# Side-chain swaps in a minibinder against protein-disulfide reductase

The target is a protein-disulfide reductase from Ecdysozoa.

Target sequence: DKVVGLYFSAHWCPPCRQFTPVLRDFYGELEDSGEFEVVFVSFDRSEADLKKYMDEAHGDWYYVPFGSPKIQELATKYGVSGIPALIIIKGDGKEITKNGRADVQGKPPKAALSAWKAA

Starting binder: GPPSKYSKVLPVEVLETFSDELLIIFLIMVGRRIENGKDLSPAERERLRRQYRQIREILERNARERAQ

Modelled complex:
Amino acid sequence: DKVVGLYFSAHWCPPCRQFTPVLRDFYGELEDSGEFEVVFVSFDRSEADLKKYMDEAHGDWYYVPFGSPKIQELATKYGVSGIPALIIIKGDGKEITKNGRADVQGKPPKAALSAWKAA
Amino acid sequence: GPPSKYSKVLPVEVLETFSDELLIIFLIMVGRRIENGKDLSPAERERLRRQYRQIREILERNARERAQ
Repeated sequence: DKVVGLYFSAHWCPPCRQFTPVLRDFYGELEDSGEFEVVFVSFDRSEADLKKYMDEAHGDWYYVPFGSPKIQELATKYGVSGIPALIIIKGDGKEITKNGRADVQGKPPKAALSAWKAA
Repeated sequence: GPPSKYSKVLPVEVLETFSDELLIIFLIMVGRRIENGKDLSPAERERLRRQYRQIREILERNARERAQ
């Protein structure tokens, strides 16, 4: 019963830089449960920028490699038009919510996870 | 957990719950790390190679089941 957060973000984006440490702390609270995982989907313009952003601010989570066509495919599939965006999905790919950023900012981590799992 | 973000792997039980699309994303991520991982210890490299094989085996099994 793993919930996955697809995190669309970029280092050049000031609100992304503000949100990323909040998501990192949220993720850290849940990491040992094994029930929540984050995949960073970067709109950075170079691999160096992507790596610098992760090294400076991100949690110990996954990312789609720079240059992968999966970046645009995911953005299209989940209707991402602006960043930061945190799309919450089930492991089977079904979308739970596009409002993951608001949930992370407005709820304690366990409460947010519980709501996502119940959806 | 002690593994770095670049050698982290998921339990096979979790992978079994993933869609093919998500599995392909993870396959790409793991494969890229193996190719570029000059800093990986032999143990870390073997963990990633095992993960790569696990993901491929699930994808191949899923493909066979669709073809039936």

All structures and binding effects here are computed predictions, not laboratory measurements.

## The binder's loops and the start of helix 2

The first mutant swaps binder Lys5 to Trp and Glu21 to Met. Lys5, in the N-terminal loop, hydrogen-bonds to the target's Met54 backbone and touches its Asp60, while Glu21, in helix 2, forms a salt bridge with target Lys77. Of the two designs, the better predicted binder is the starting one, which remains the running best. The mutant cannot be placed reliably on the target. Losing polar pairings may explain this, but neither swap is tested alone.

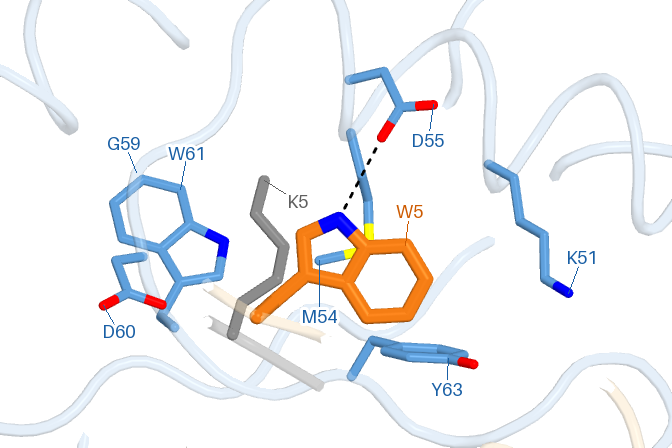
Binder Lys5 to Trp near target Met54 and Asp60, with the old side chain gray, the new one orange and target residues blue. Here and below, any dashes link polar atoms that lie close in one sampled model; the text follows the consensus of the predictions, so the two can differ.

Next is binder Phe18 to Thr, at a loop position resting against target Gly91. This mutant shows reduced predicted binding. No dependable complex emerges, and small, polar threonine probably covers this patch poorly.

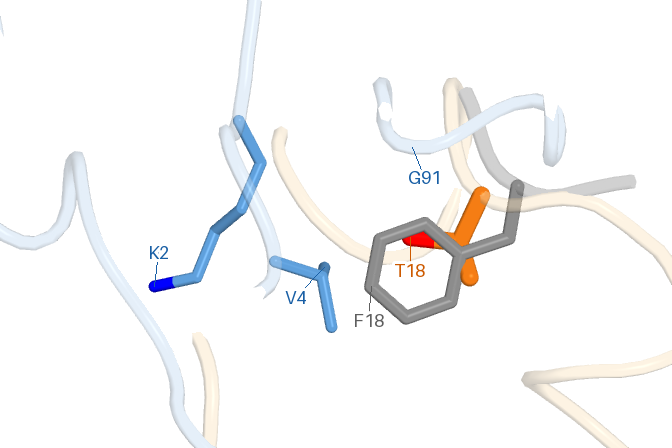
Binder Phe18 to Thr beside target Lys2, Val4 and Gly91.

Binder Ile24 to Glu changes a helix 2 residue that only grazes target Lys70. The prediction marks this swap as strongly affinity-enhancing, and it enters the running best. Glu24 forms a salt bridge with that lysine, although binder Met29 loses touch with target Pro65. A carboxylate likely suits this positively charged neighbor better than a hydrocarbon does.

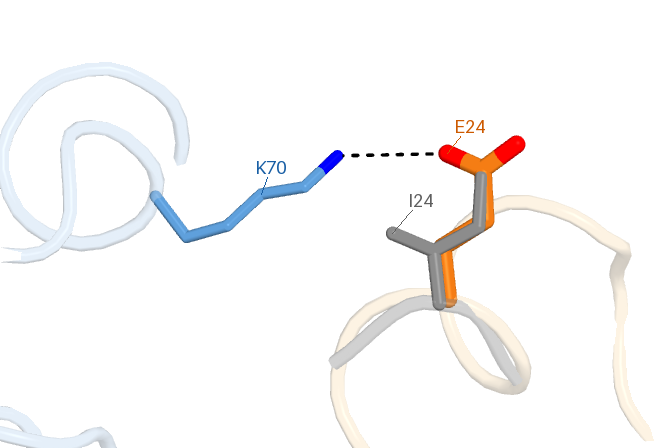
Binder Ile24 to Glu beside target Lys70.

## Around the target's Gly91 loop

Binder Leu22 to Met alters a helix 2 residue lying against target Gly91. Built from the running best, this mutant is predicted to be much the weaker binder. Its position on the target is uncertain. Both side chains are hydrophobic, so leucine's compact, branched shape may be what matters.

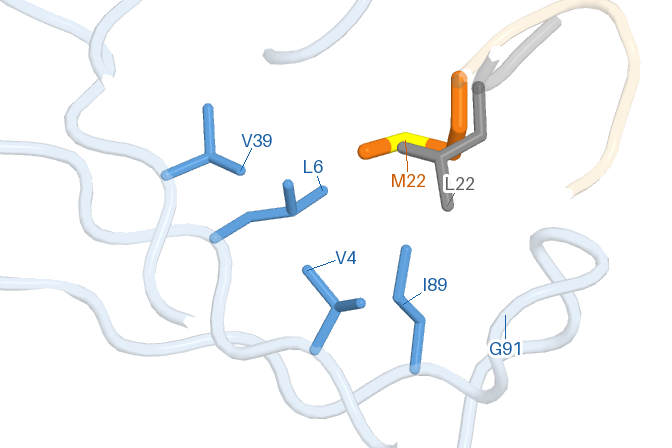
Binder Leu22 to Met among target Val4, Ile89 and Gly91.

Binder Phe18 to Trp comes paired with Arg32 to Met in helix 2. The old residues touch target Gly91 and Pro65, respectively. Predicted binding worsens sharply, leaving no trustworthy complex to inspect. Tryptophan may be too bulky, or the arginine may be needed; the pair cannot separate these explanations.

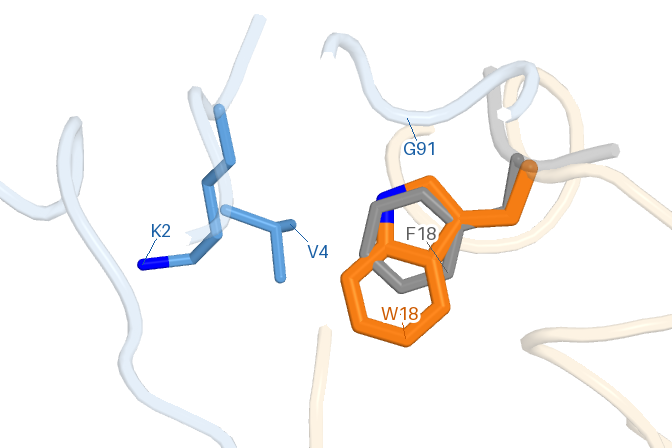
Binder Phe18 to Trp near target Lys2, Val4 and Gly91.

Binder Thr17 to Met changes a helix 1 residue that brushes target Asp1, Gly91 and Asp92. Between this mutant and the running best, the prediction favors the running best by far. The mutant has no reliable placement, and threonine's faint contacts do not explain so large an effect.

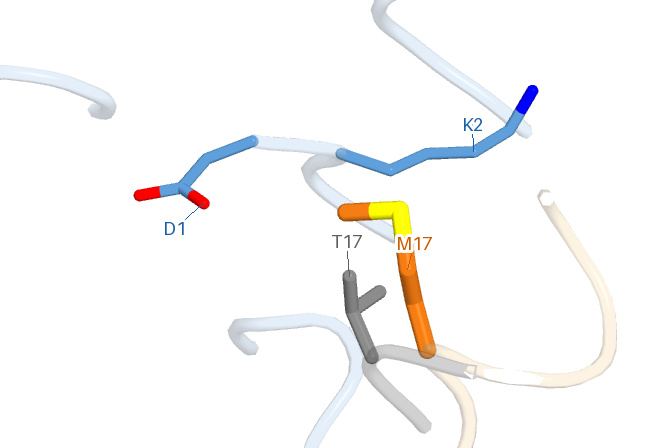
Binder Thr17 to Met near target Asp1 and Lys2.

## Helix 2 along target Tyr62 to Pro65

Binder Arg33 to Lys keeps the charge at a helix 2 position with no lasting target contact. The mutant shows greatly reduced computed binding. Lys33 skims target Tyr62, while binder Lys5 and Tyr6 lose contacts with target Met54, Asp55 and Tyr63. Arginine might support the binder's own structure, but the contacts leave the cause unclear.

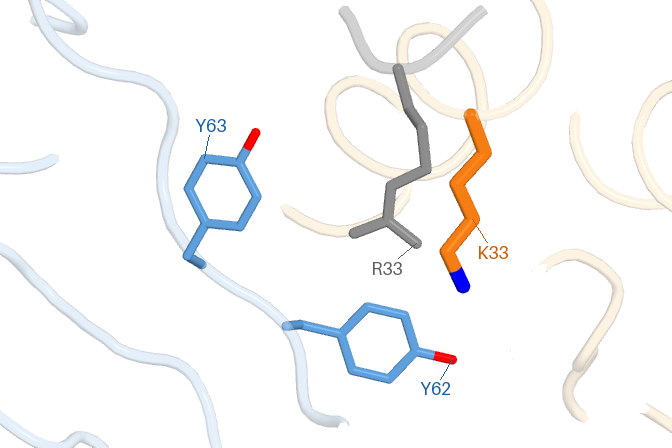
Binder Arg33 to Lys near target Tyr62 and Tyr63.

Binder Met29 to Ile sits one helical turn earlier, where methionine lies against target Val39, Tyr62, Tyr63 and Val64. This swap rates as strongly affinity-enhancing in the prediction and joins Glu24 in the running best.

Ile29 keeps only the tyrosine contacts, but binder Leu22 now reaches target Val4 and Ile89, and binder Glu21 hydrogen-bonds to target Tyr78. The shorter side chain may let the whole helix settle more snugly. The binder's Lys5 and Tyr6 contacts lost in the previous mutant vanish here too, so their loss alone is unlikely to explain that result.

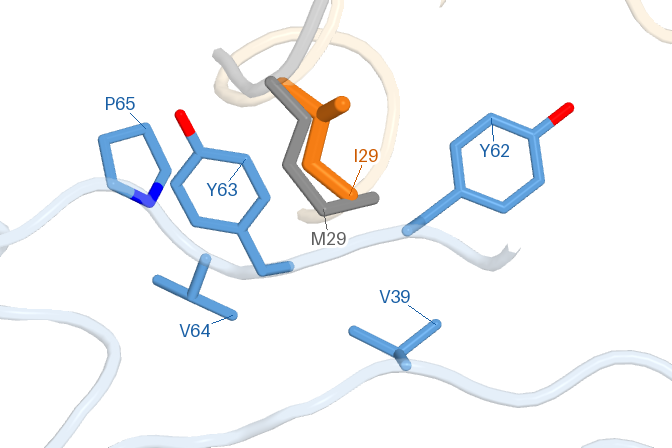
Binder Met29 to Ile facing target Val39, Tyr62, Tyr63 and Val64.

The next mutant combines binder Gly1 to Asp with Arg32 to Leu. Gly1 has no regular partner, and Arg32 leans on target Pro65. Made from the new running best, it is expected to bind far more weakly. Asp1 stays free and Leu32 still meets the proline. The binder's N-terminal loop regains contacts, while its Glu21 loses the bond to target Tyr78. Both mutants lacking Arg32 fare badly, which hints at a role for it without isolating one.

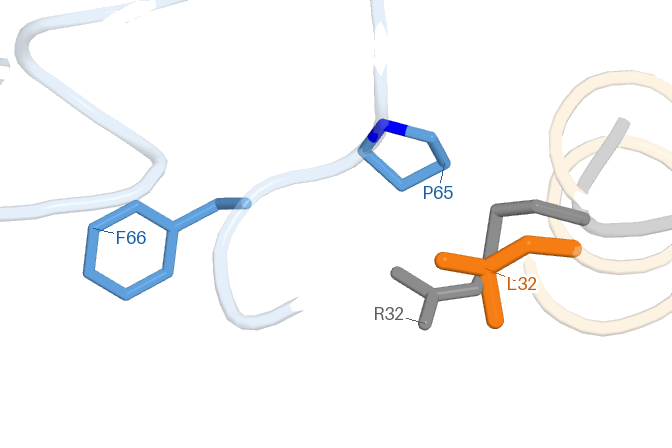
Binder Arg32 to Leu beside target Pro65 and Phe66.

Binder Ser19 to His is paired with Ile29 to Trp. Ser19, in a loop, bonds backbone to backbone with target Gly91 and touches target Asp92, while Ile29 meets target Tyr62 and Tyr63. Modelled binding worsens greatly, and the complex is poorly defined. Tryptophan could crowd a site suited to isoleucine, though histidine may also contribute.

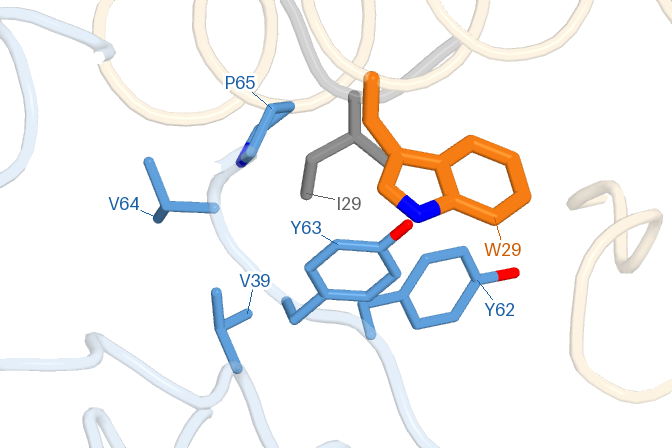
Binder Ile29 to Trp near target Val39, Tyr62 and Tyr63.

## The binder's N-terminal stretch and the middle of helix 2

Binder Pro3 to His and Tyr6 to Arg change loop residues that make no persistent target contact in the running best. Of the two designs, neither is clearly the better predicted binder, so the swaps are left behind. Binder Lys5 gains contact with target Asp60, but both new side chains remain unengaged, which probably explains the tie.

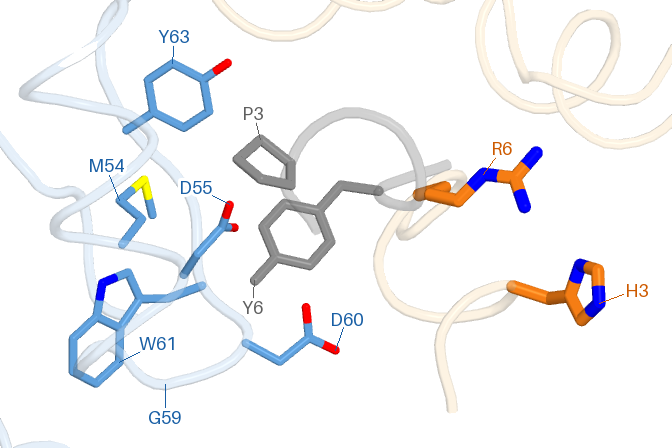
Binder Pro3 to His and Tyr6 to Arg, shown with target Met54, Asp55 and Asp60.

Next come binder Thr17 to Gln and Ile25 to Leu. Thr17 lightly touches the target's Asp1, Gly91 and Asp92, and Ile25, in helix 2, sits against target Lys70 and Leu74. The mutant shows essentially unchanged predicted binding and is not kept. Gln17 hydrogen-bonds to the target's Lys2 backbone and Leu25 retains target Leu74, but binder Glu24 loses its salt bridge. Gains and losses may cancel.

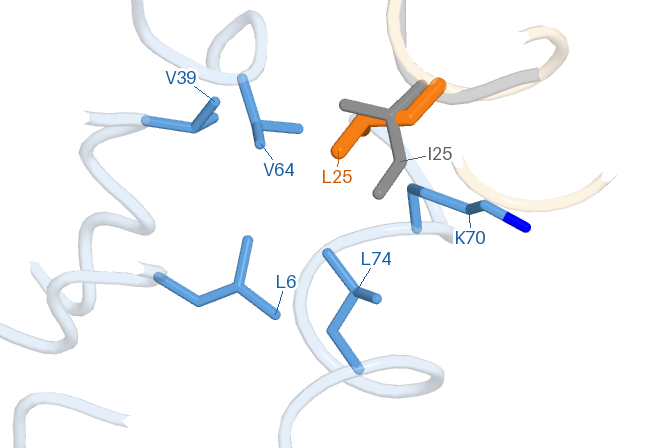
Binder Ile25 to Leu among target Val64, Lys70 and Leu74.

Binder Phe18 to Leu returns to the contact with target Gly91. The swap is computed to be affinity-neutral, so Phe18 stays. Leucine preserves that contact, and binder Lys5 and Arg32 gain hydrogen bonds to target Asp60 and Phe66, respectively. Alongside the threonine and tryptophan mutants, this suggests a need for moderate hydrophobic bulk, with the ring optional.

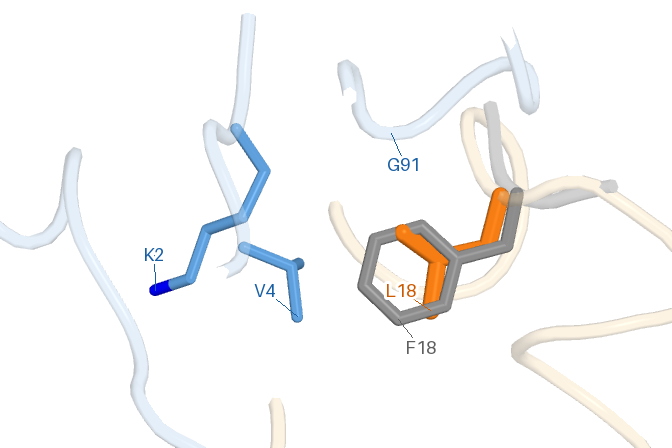
Binder Phe18 to Leu beside target Lys2, Val4 and Gly91.

Binder Phe26 to Tyr adds a hydroxyl to a helix 2 ring nestled against target Val39 and Tyr62. Derived from the running best, this mutant is a far weaker binder in the prediction. Tyr26 keeps both partners, but binder Leu22 loses target Ile89. The likely cost is placing a polar group in a hydrophobic patch.

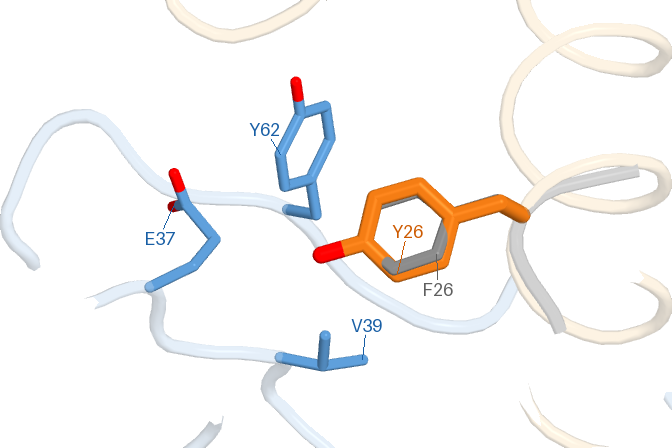
Binder Phe26 to Tyr near target Glu37, Val39 and Tyr62.

Binder Val9 to Lys alters a loop residue in glancing contact with target Tyr62. Predicted binding holds, and the running best stays as it is. Lys9 takes over from binder Lys8, forming the salt bridge to target Glu37 and hydrogen bonds to target Tyr27 and the Asp60 backbone. One lysine apparently displaces the other, for little net gain.

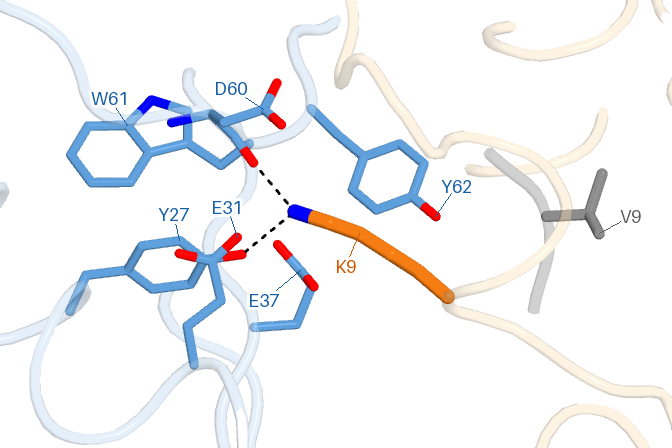
Binder Val9 to Lys near target Tyr27, Glu37 and Asp60, with the old binder overlaid on the new pose.

Binder Val9 to Glu is combined with Ile29 to Trp. Val9 grazes target Tyr62, and Ile29 rests on target Tyr62 and Tyr63. Of this mutant and the running best, the latter is predicted to bind much better. Glu9 finds no stable partner. Trp29 keeps the tyrosines, but binder Glu21 and Ile28 lose target Tyr78 and Lys70, respectively. The large ring may shift the helix, or target Glu37 and Asp60 may repel the new acid.

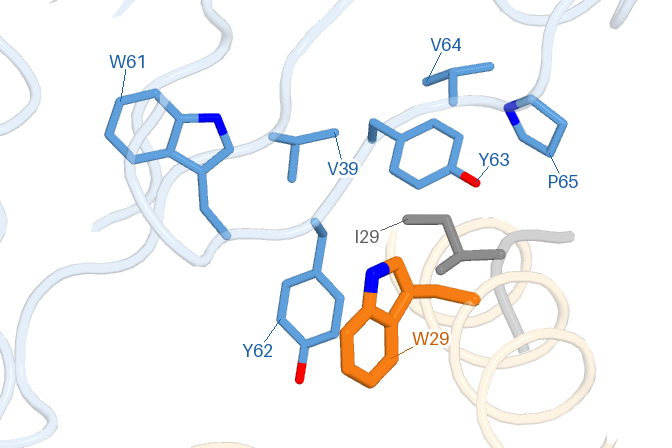
Binder Ile29 to Trp facing target Tyr62, Tyr63 and Val64.

## Beside target Lys70 and Tyr62

Binder Ile25 to Leu now accompanies Ile28 to Glu, also in helix 2. Ile25 touches target Lys70 and Leu74, and Ile28 touches target Pro65 and Lys70. The mutant shows improved predicted binding and becomes the running best.

Glu28 keeps the proline contact, hydrogen-bonds to target Ser68 and forms a salt bridge with target Lys70, while Leu25 adds target Val64. Binder Tyr6 engages target Met54 and Asp60, although binder Glu21 and Leu22 give up the contacts that arrived with Ile29. Since Leu25 appeared earlier in a neutral pair, charge matching by Glu28 is a plausible reason, but neither swap is isolated.

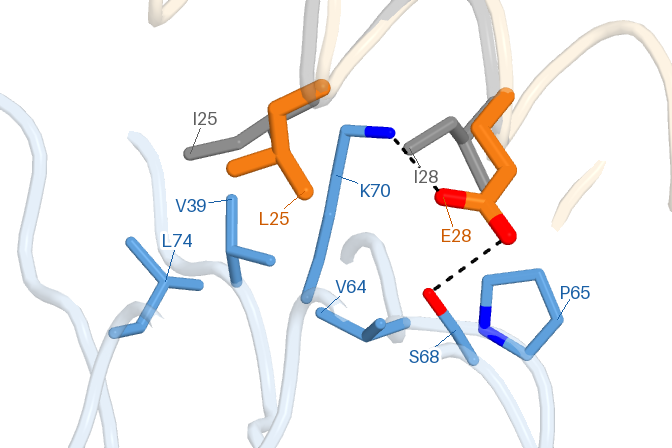
Binder Ile25 to Leu and Ile28 to Glu near target Val64, Pro65, Ser68, Lys70 and Leu74.

Binder Leu10 to Ile changes a loop residue lying against target Lys2 and Tyr62. The prediction classes it as affinity-reducing, and it is dropped. Ile10 retains only the tyrosine, and binder Tyr6 loses its hydrogen bonds to target Met54 and Asp60. Branching closer to the backbone may reposition the loop.

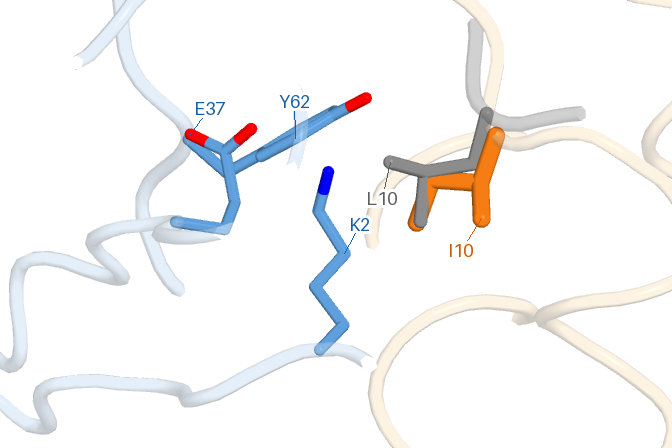
Binder Leu10 to Ile beside target Lys2, Glu37 and Tyr62.

## What this target wants from a binder

The best design overall carries Ile24 to Glu, Ile25 to Leu, Ile28 to Glu and Met29 to Ile, and is predicted to bind far better than the start.

Final binder: GPPSKYSKVLPVEVLETFSDELLELFLEIVGRRIENGKDLSPAERERLRRQYRQIREILERNARERAQ

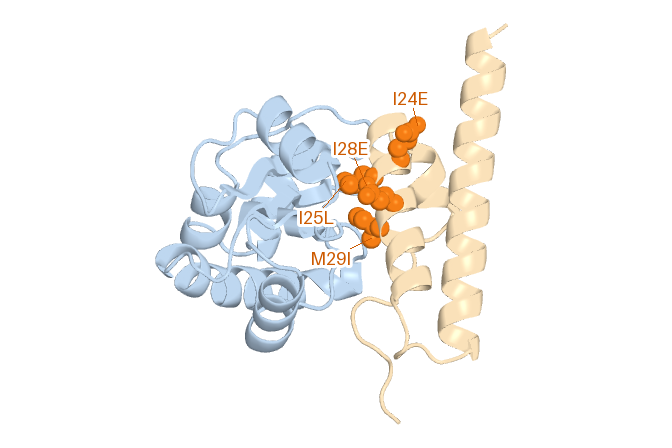
The final complex, with the target pale blue, the binder pale orange and side chains that differ from the start as orange spheres.

The predictions favor a closely fitted hydrophobic face on helix 2: binder Leu22 against target Gly91, Leu25 against target Val64 and Leu74, Phe26 against target Val39 and Tyr62, and Ile29 against target Tyr62 and Tyr63. Beside that face, they favor glutamate near target Lys70, with direct evidence at binder position 24 and paired evidence at 28.

The modelled interface also rests on Phe or Leu at binder position 18, leucine at 10, and a binder lysine reaching target Tyr27, Glu37 and Asp60. Binder Ser19 keeps its backbone bond to target Gly91, and binder Glu21 its salt bridge to target Lys77.

On the binder, the predictions disfavor threonine at 18, tyrosine at 26 and, from paired swaps only, tryptophan at 18 or 29 and removal of Arg32. Even conservative swaps deserve caution, since Leu22 to Met, Arg33 to Lys and Leu10 to Ile all lower predicted binding.